A Helical Minibinder for the GspE N-terminal Domain

A tyrosine on one of the target's helices was the most distinctive residue of the site, offering both a ring to lie against and a hydroxyl for hydrogen bonding. The target was a bacterial protein containing the N-terminal domain of the type II secretion system protein GspE. All structures were computed, so every effect on binding was an estimate that no experiment had checked.

Target sequence: MDEFAFAFDGSSGTRDGQIARARKHGLDFVDLDSIRPLLAESIERWRLGETFLAEWPIVPIKLEGDVLHVGVADPLEDEAKRYLTFYFEVGKVVDVLVVEDALRNHLAERAKVA

Starting binder, 92 residues: HEETEEERRERKKALRELFKALFEIEIDVETRNFSEEELEEIKKEMEELFEIIERMLEESEDEEEREMLELILMQLRRLLRFIERKIEEIAQ

Computed backbone of the complex, before any changes:
């Protein structure tokens, strides 16, 4: 299926697009559906509201030592990383690219619990 | 008296708790049915807090503390904008 209809790269919308972007930015790529369960209990109970997540869509993926890996559709700005480092009380936040639709679906399912 | 190391550590802990509390307030404003009067009161309290944090930032010589204060101010700005939107939605 080689229709030109889908923005070929739609870069954050496809696995291959995000892998290419991850390489360009020196980031990792993760298939969001393959990382269950994610985190230490304290991180799994993070409470960021829908307003915050609309501005900075993120999902915590894993914590290795004091480094929190955060799934994003687009690389995070330094400001967002400082917020998350402070909020989660970790030493560092590392953004990891995920497919945009997978992230969007995850956040939509989270919002249904409200 | 000069501030002890313990007092400095306790203040930083309090700033961290404040930062987290601001996120909880944001969620409350998002999910609860506050009246316009209640939202105006919350807004006033957040504005007063903003001024306090600004003064602390002006006086702080601790690099780590200054970073915490700046992040708190950024969250307060976001929270104030959100509260104003909610007030406008009710008043429409």
């Amino acid at each position: 299926m080689d229709e030109f209809a889908f923005a070929f790269d739609g870069s954050s919308g496809t696995r291959d697009g995000q892998i290419a972007r991850a390489r360009k930015h020196g980031l990792d790529f993760v298939d969001l559906d393959s990382i269950r369960p994610l985190l230490a209990e304290s991180i799994e109970r993070w409470r960021l509201g829908e307003t915050f997540l609309a501005e900075w869509p993120i999902v915590p993926i894993k914590l290795e030592g004091d480094v929190l890996h955060v799934g994003v559709a687009d690389p995070l700005e330094d400001e967002a990383k400082r917020y998350l480092t402070f909020y989660f009380e970790v030493g560092k936040v590392v953004d990891v690219l995920v497919v945009e639709d997978a992230l969007r679906n995850h956040l939509a399912e989270r919002a249904k619990v409200a | 008296h000069e501030e002890t190391e313990e007092e400095r550590r306790e203040r930083k802990k309090a700033l961290r708790e404040l930062f987290k509390a601001l996120f909880e307030i944001e969620i409350d404003v998002e999910t609860r049915n506050f009246s316009e009067e209640e939202l105006e009161e919350i807004k006033k309290e957040m504005e007063e807090l903003f001024e306090i944090i600004e003064r602390m930032l002006e006086e702080s010589e601790d690099e780590e503390e200054r970073e915490m204060l700046e992040l708190i101010l950024m969250q307060l700005r976001r929270l104030l904008r959100f509260i104003e939107r909610k007030i406008e939605e009710i008043a429409q």

That tyrosine, Y83, formed an aromatic patch with the target's F52, F86 and Y87, bordered by charged residues including R47, E50, E55 and E89. The binder met this surface with helices 1 and 3. Each mutant was built on the running best, initially the starting design, and compared with it. All swaps were in the binder.

1. The first mutant was F23→V + I27→D + I72→K. On helix 1, F23 had rested against target L48, F52, Y83 and Y87, and I27 against target R47 and G49; I72 on helix 3 had grazed target F86. The mutant was predicted to bind far worse and was dropped. No reliable complex emerged. Placing two charges near a largely nonpolar surface may have been costly, but the swaps could not be judged separately.

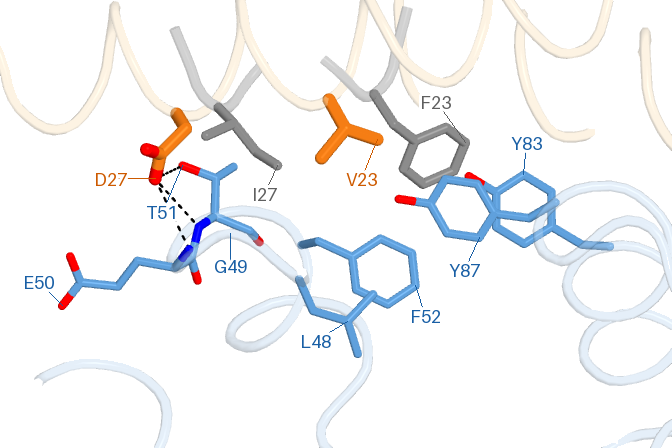
F23→V + I27→D near target L48, F52, Y83 and Y87, with old side chains gray, new ones orange and target residues blue. In every panel, a dashed line is a polar contact in that particular model; the discussion ignores those that don't recur across predictions.

2. R16→Q + F23→V + R78→F altered three interface positions. Besides the contacts of F23, R16 on helix 1 had touched target F86 and E89, and R78 on helix 3 had formed a salt bridge with target E55. This combination was predicted to bind better and became the running best. Q16 kept both neighbors and hydrogen-bonded to the F86 backbone, V23 reached only target Y87, and F78 settled against target T51, F52, W56 and Y83. The new ring plausibly took over aromatic surface vacated at binder position 23, although no swap was tested alone.

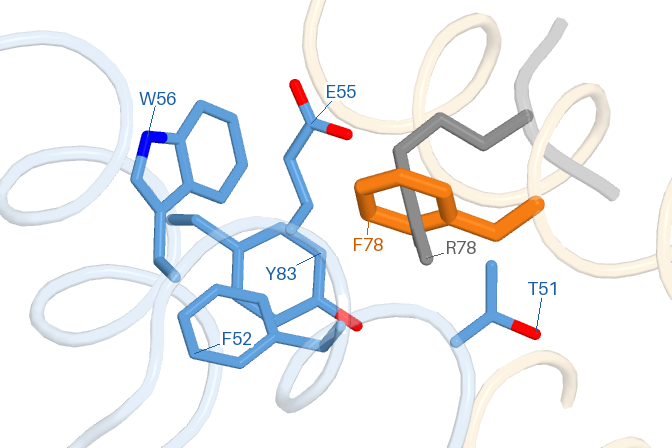
R78→F beside target T51, F52, E55, W56 and Y83.

3. F78→D replaced the ring lying against target T51, F52, W56 and Y83 with a short acid. The swap was predicted to be very harmful, and F78 stayed. The binder could no longer be placed with confidence. Aspartate probably sacrificed the aromatic packing while bringing a negative charge near target E55.

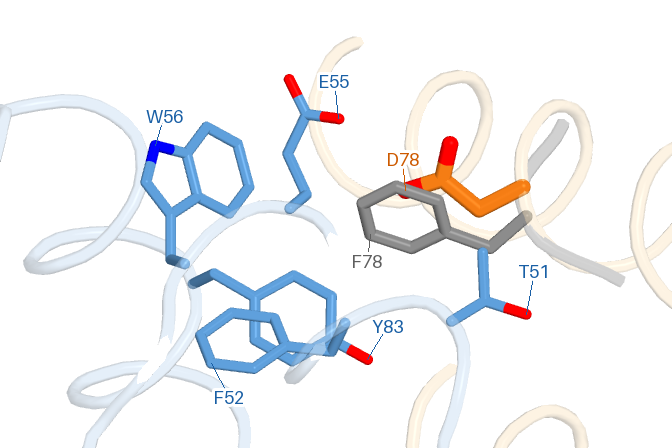
F78→D laid onto the earlier design's pose, with target T51, F52, E55, W56 and Y83.

4. Q75→H + R85→K changed helix 3, where Q75 had hydrogen-bonded to target Y83 and R85 had brushed target E50. Predicted to bind worse, the mutant was set aside. H75 preserved the hydrogen bond and also leaned on Y83, while K85 made no lasting contact and binder I27 lost target L48. These small shifts did not clearly explain the decline.

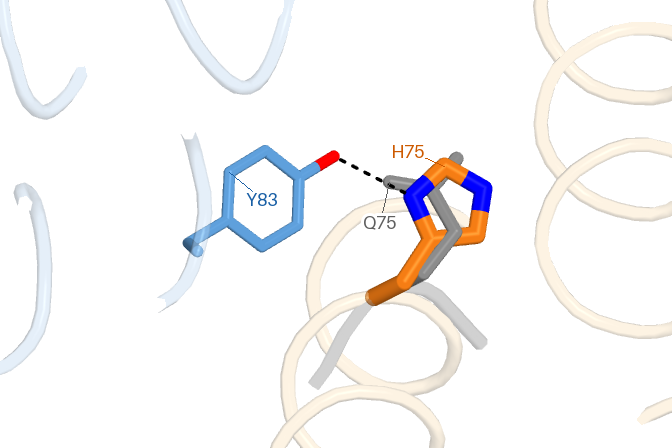
Q75→H beside target Y83.

5. Next came E26→R + F82→L. E26 on helix 1 had touched target G49 and hydrogen-bonded to both backbone and side chain of target T51; F82 on helix 3 had skimmed target E50 and T51. The pair was predicted to bind far worse and was discarded. R26 only grazed target R47, L48, G49 and Y87, L82 remained marginal, and binder Q16 and I27 lost contacts. A likely cause was the loss of the T51 hydrogen bonds, which an arginine side chain cannot accept.

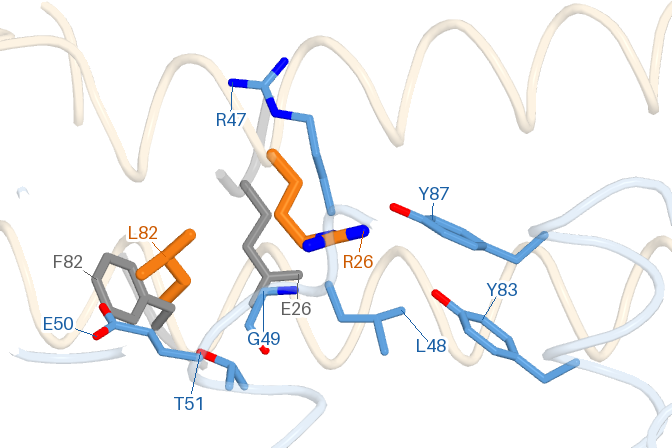
E26→R + F82→L near target R47, L48, G49, E50 and T51.

6. In E30→P + R66→K, the helix 1 glutamate had touched target G49 and E50, hydrogen-bonding to the E50 backbone while lying near its negative charge. R66 had no stable partner on the target. Together the swaps were predicted to be helpful, and both were carried forward. Neither new residue held a target contact, but binder D28 gained a salt bridge to target R47. Relief of charge repulsion may have outweighed the lost hydrogen bond.

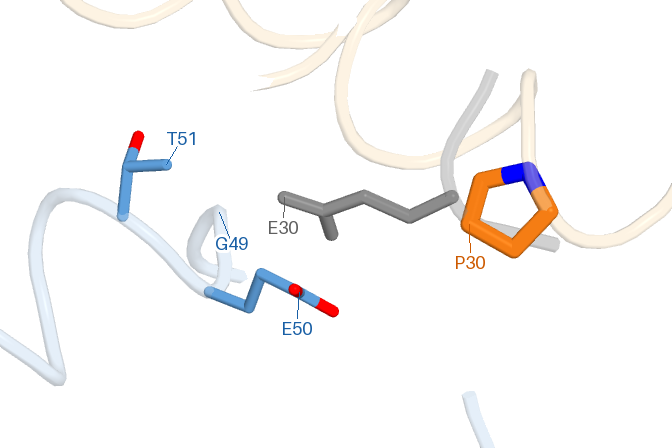
E30→P beside target G49, E50 and T51.

7. Q16→N + I27→K + M74→A spanned both contact helices. Q16 had engaged target F86 and E89, I27 target R47 and L48, and M74 on helix 3 target W56, E79 and Y83. The mutant was predicted to bind far worse and was not kept. N16 scarcely reached F86, A74 lost steady contact, and K27 hydrogen-bonded with R47. New polar contacts, including a salt bridge from binder R81 to target E55, apparently could not replace the packing of the longer or more hydrophobic side chains.

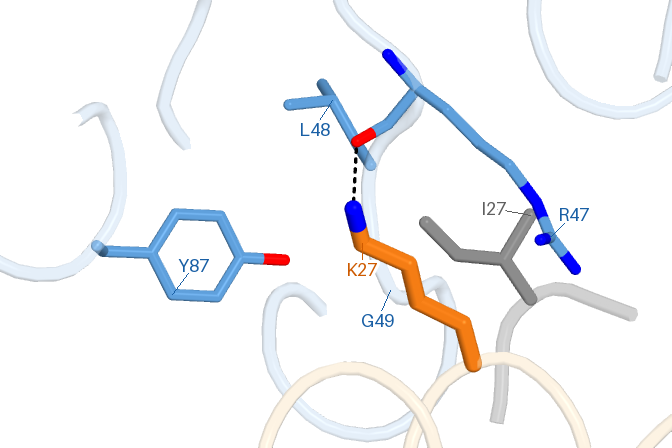
I27→K near target R47, L48, G49 and Y87.

8. The next mutant carried E26→N + L71→D + F82→K. E26 had hydrogen-bonded to target T51, L71 on helix 3 had nestled among target R82, Y83 and F86, and F82 had rested on target E50 and T51. The set was predicted to be very harmful, leaving the running best unchanged. With no dependable pose to inspect, one reasonable suspect was the aspartate facing two aromatic rings.

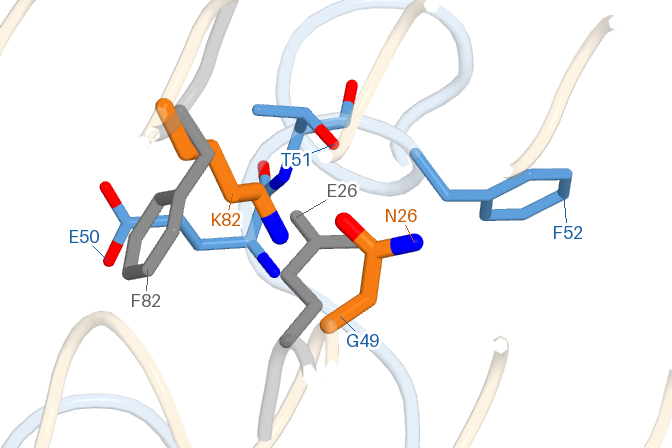
E26→N + F82→K laid onto the earlier design's pose, with target G49, E50, T51 and F52.

9. F19→W enlarged a helix 1 ring that had contacted target Y83, F86 and Y87. This mutant was predicted to bind far worse and was rejected. Its position on the target was uncertain. The indole was probably too bulky for the space among the three target rings.

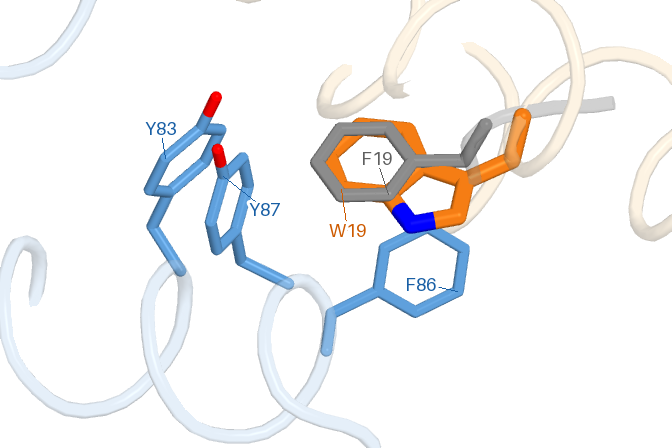
F19→W beside target Y83, F86 and Y87.

10. F19→M put a flexible side chain in place of the same ring, facing target Y83, F86 and Y87. The swap was predicted to be helpful and entered the running best. M19 retained all three partners, while binder K20 gained packing against target E89 and binder I72 against target F86. Methionine may have adapted to the space more easily than either rigid ring, letting its neighbors settle closer.

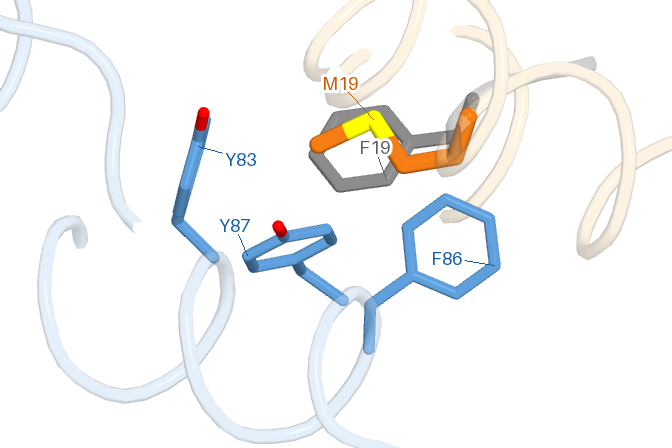
F19→M beside target Y83, F86 and Y87.

11. H1→S + M56→E + R81→K affected the N-terminus, helix 2 and helix 3. Only R81 had a partner on the target, lightly touching T51. The swaps were predicted to be harmless but offered no gain and were not retained. None of the new residues engaged the target steadily, which fitted the outcome, although binder Q16 lost its hydrogen bond to target F86.

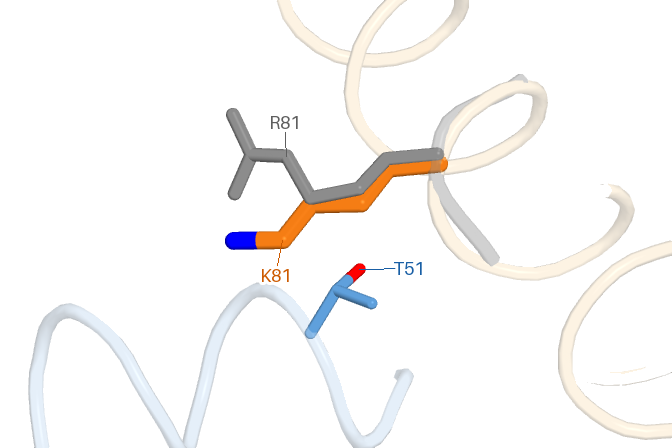
R81→K beside target T51.

12. In E47→Q + M68→N + R81→K, binder E47 on helix 2 had made no lasting contact, M68 on helix 3 had lain against target F86, and R81 had grazed target T51. The mutant was predicted to bind about as well, and the running best stood. N68 still touched F86, suggesting that this contact did not require methionine. Among other shifts, a salt bridge formed between binder E24 and target R47 while one between binder E67 and target R82 disappeared.

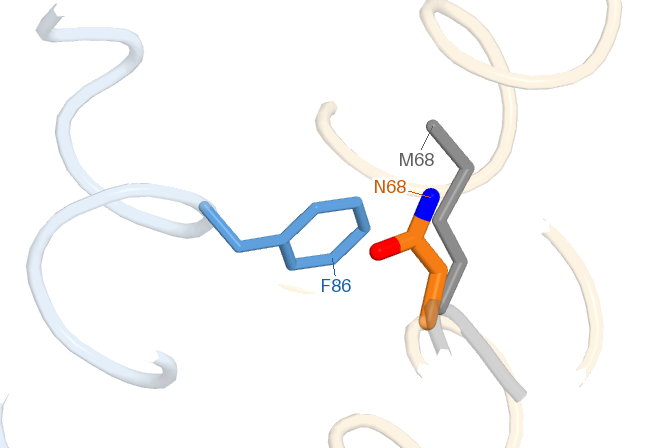
M68→N beside target F86.

13. K20→R + L71→I preserved the chemical class at both positions. K20 on helix 1 had lain along target Y87 and formed a salt bridge with target E89, and L71 had contacted target R82, Y83 and F86. The pair was predicted to be very harmful and was abandoned. No trustworthy arrangement of the complex was found. Shape evidently mattered at one or both positions, perhaps because isoleucine branches nearer the backbone or arginine has a broader tip.

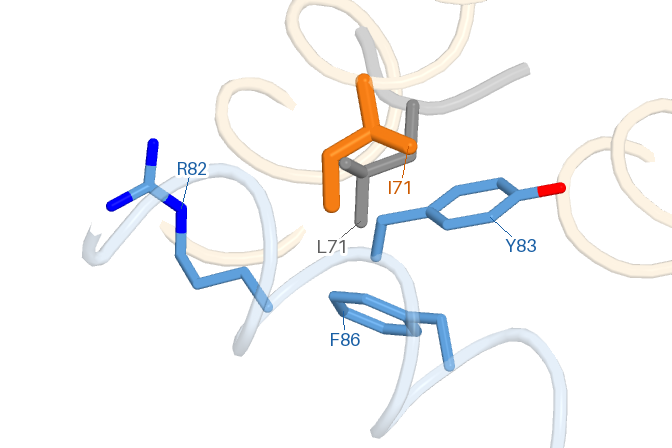
L71→I beside target R82, Y83 and F86.

14. E26→M + M68→L + Q75→M replaced residues hydrogen-bonded to target T51 (E26) and Y83 (Q75), along with one touching target F86 (M68). Predicted to bind far worse, the mutant went no further. It yielded no convincing pose. Because position 68 had accepted asparagine, the loss of the two polar side chains seemed the likelier cause, though leucine could not be cleared.

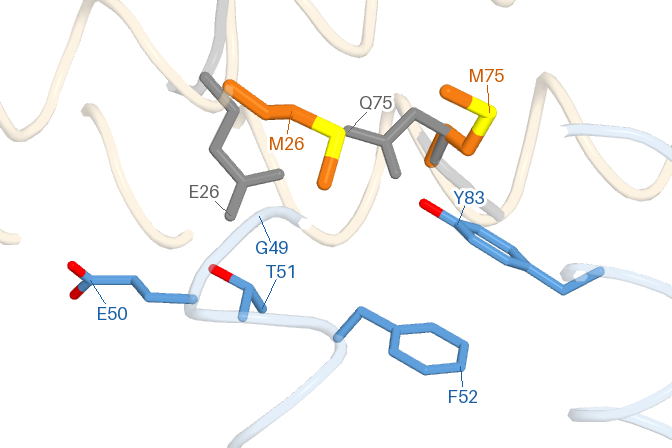
E26→M + Q75→M laid onto the earlier design's pose, with target G49, E50, T51, F52 and Y83.

15. T31→H + M68→N + I90→L followed. T31 on helix 1 had just reached the target's terminal A114, M68 had touched target F86, and I90 on helix 3 had no regular partner. The combination was predicted to be harmless, without improving on the running best, and was not adopted. H31 lay against A114 and hydrogen-bonded to its backbone, and N68 again met F86. Salt bridges were gained at target R47 and E89 and lost at R82, with no evident net benefit.

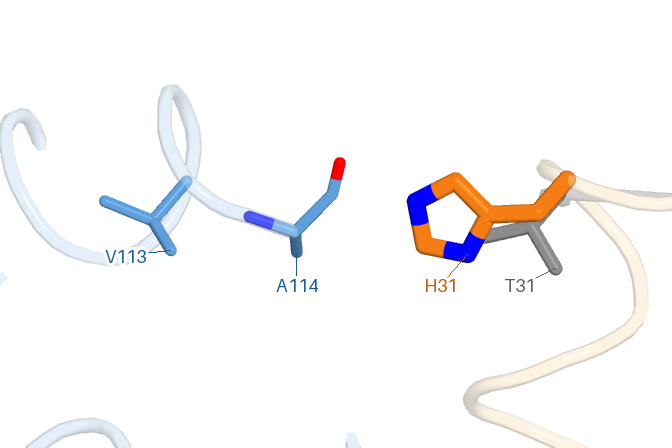
T31→H beside target V113 and A114.

16. T31→H + E65→I revisited the threonine near target A114, together with a helix 3 glutamate that had no steady contact. The mutant was predicted to bind much like the running best, which was kept. H31 again bonded to the A114 backbone, while binder Q16 lost its hydrogen bond to target F86. A contact with a chain end, which is often mobile, may have been worth little.

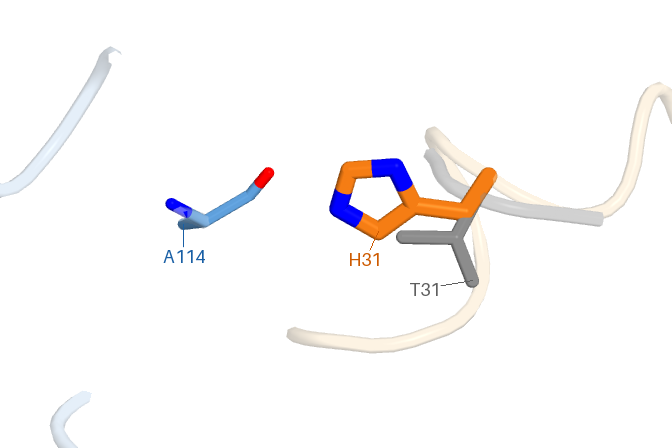
T31→H beside target A114.

The best design overall was mutant 10, carrying R16→Q + F19→M + F23→V + E30→P + R66→K + R78→F. It was predicted to bind far better than the start, and its interface was modeled with confidence.

Final binder: HEETEEERRERKKALQELMKALVEIEIDVPTRNFSEEELEEIKKEMEELFEIIERMLEESEDEEEKEMLELILMQLRFLLRFIERKIEEIAQ

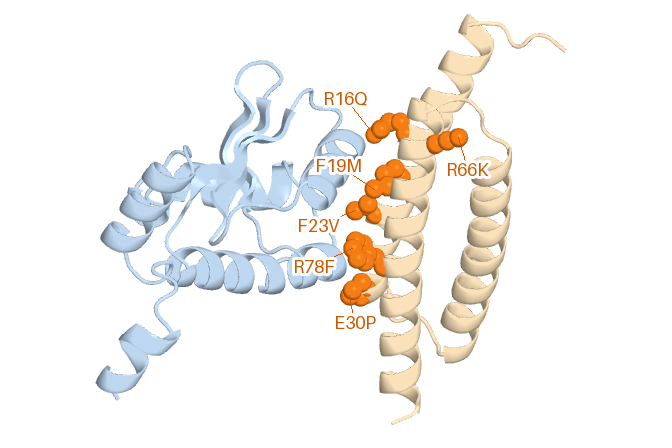
The whole final complex, with the target pale blue, the binder pale orange and side chains that differ from the start as orange spheres.

The predictions favored a closely fitted hydrophobic center over the target's aromatic patch. Single swaps gave the firmest evidence: binder position 19 preferred methionine to phenylalanine and did not tolerate tryptophan, while position 78 strongly preferred phenylalanine to aspartate. Combined swaps suggested keeping binder I27, L71 and M74, with a small valine sufficient at position 23 alongside F78.

Around this center, the favored binder placed Q16 at the backbone of target F86, K20 at target E89, E26 at target T51 and Q75 at target Y83, and carried no acid at position 30 beside target E50. Position 68 accepted asparagine, and added contact with target A114 brought no predicted gain. The models argued against charge or excess bulk in the center, against giving up the hydrogen bonds to target T51, and against assuming that similar side chains were interchangeable at the interface.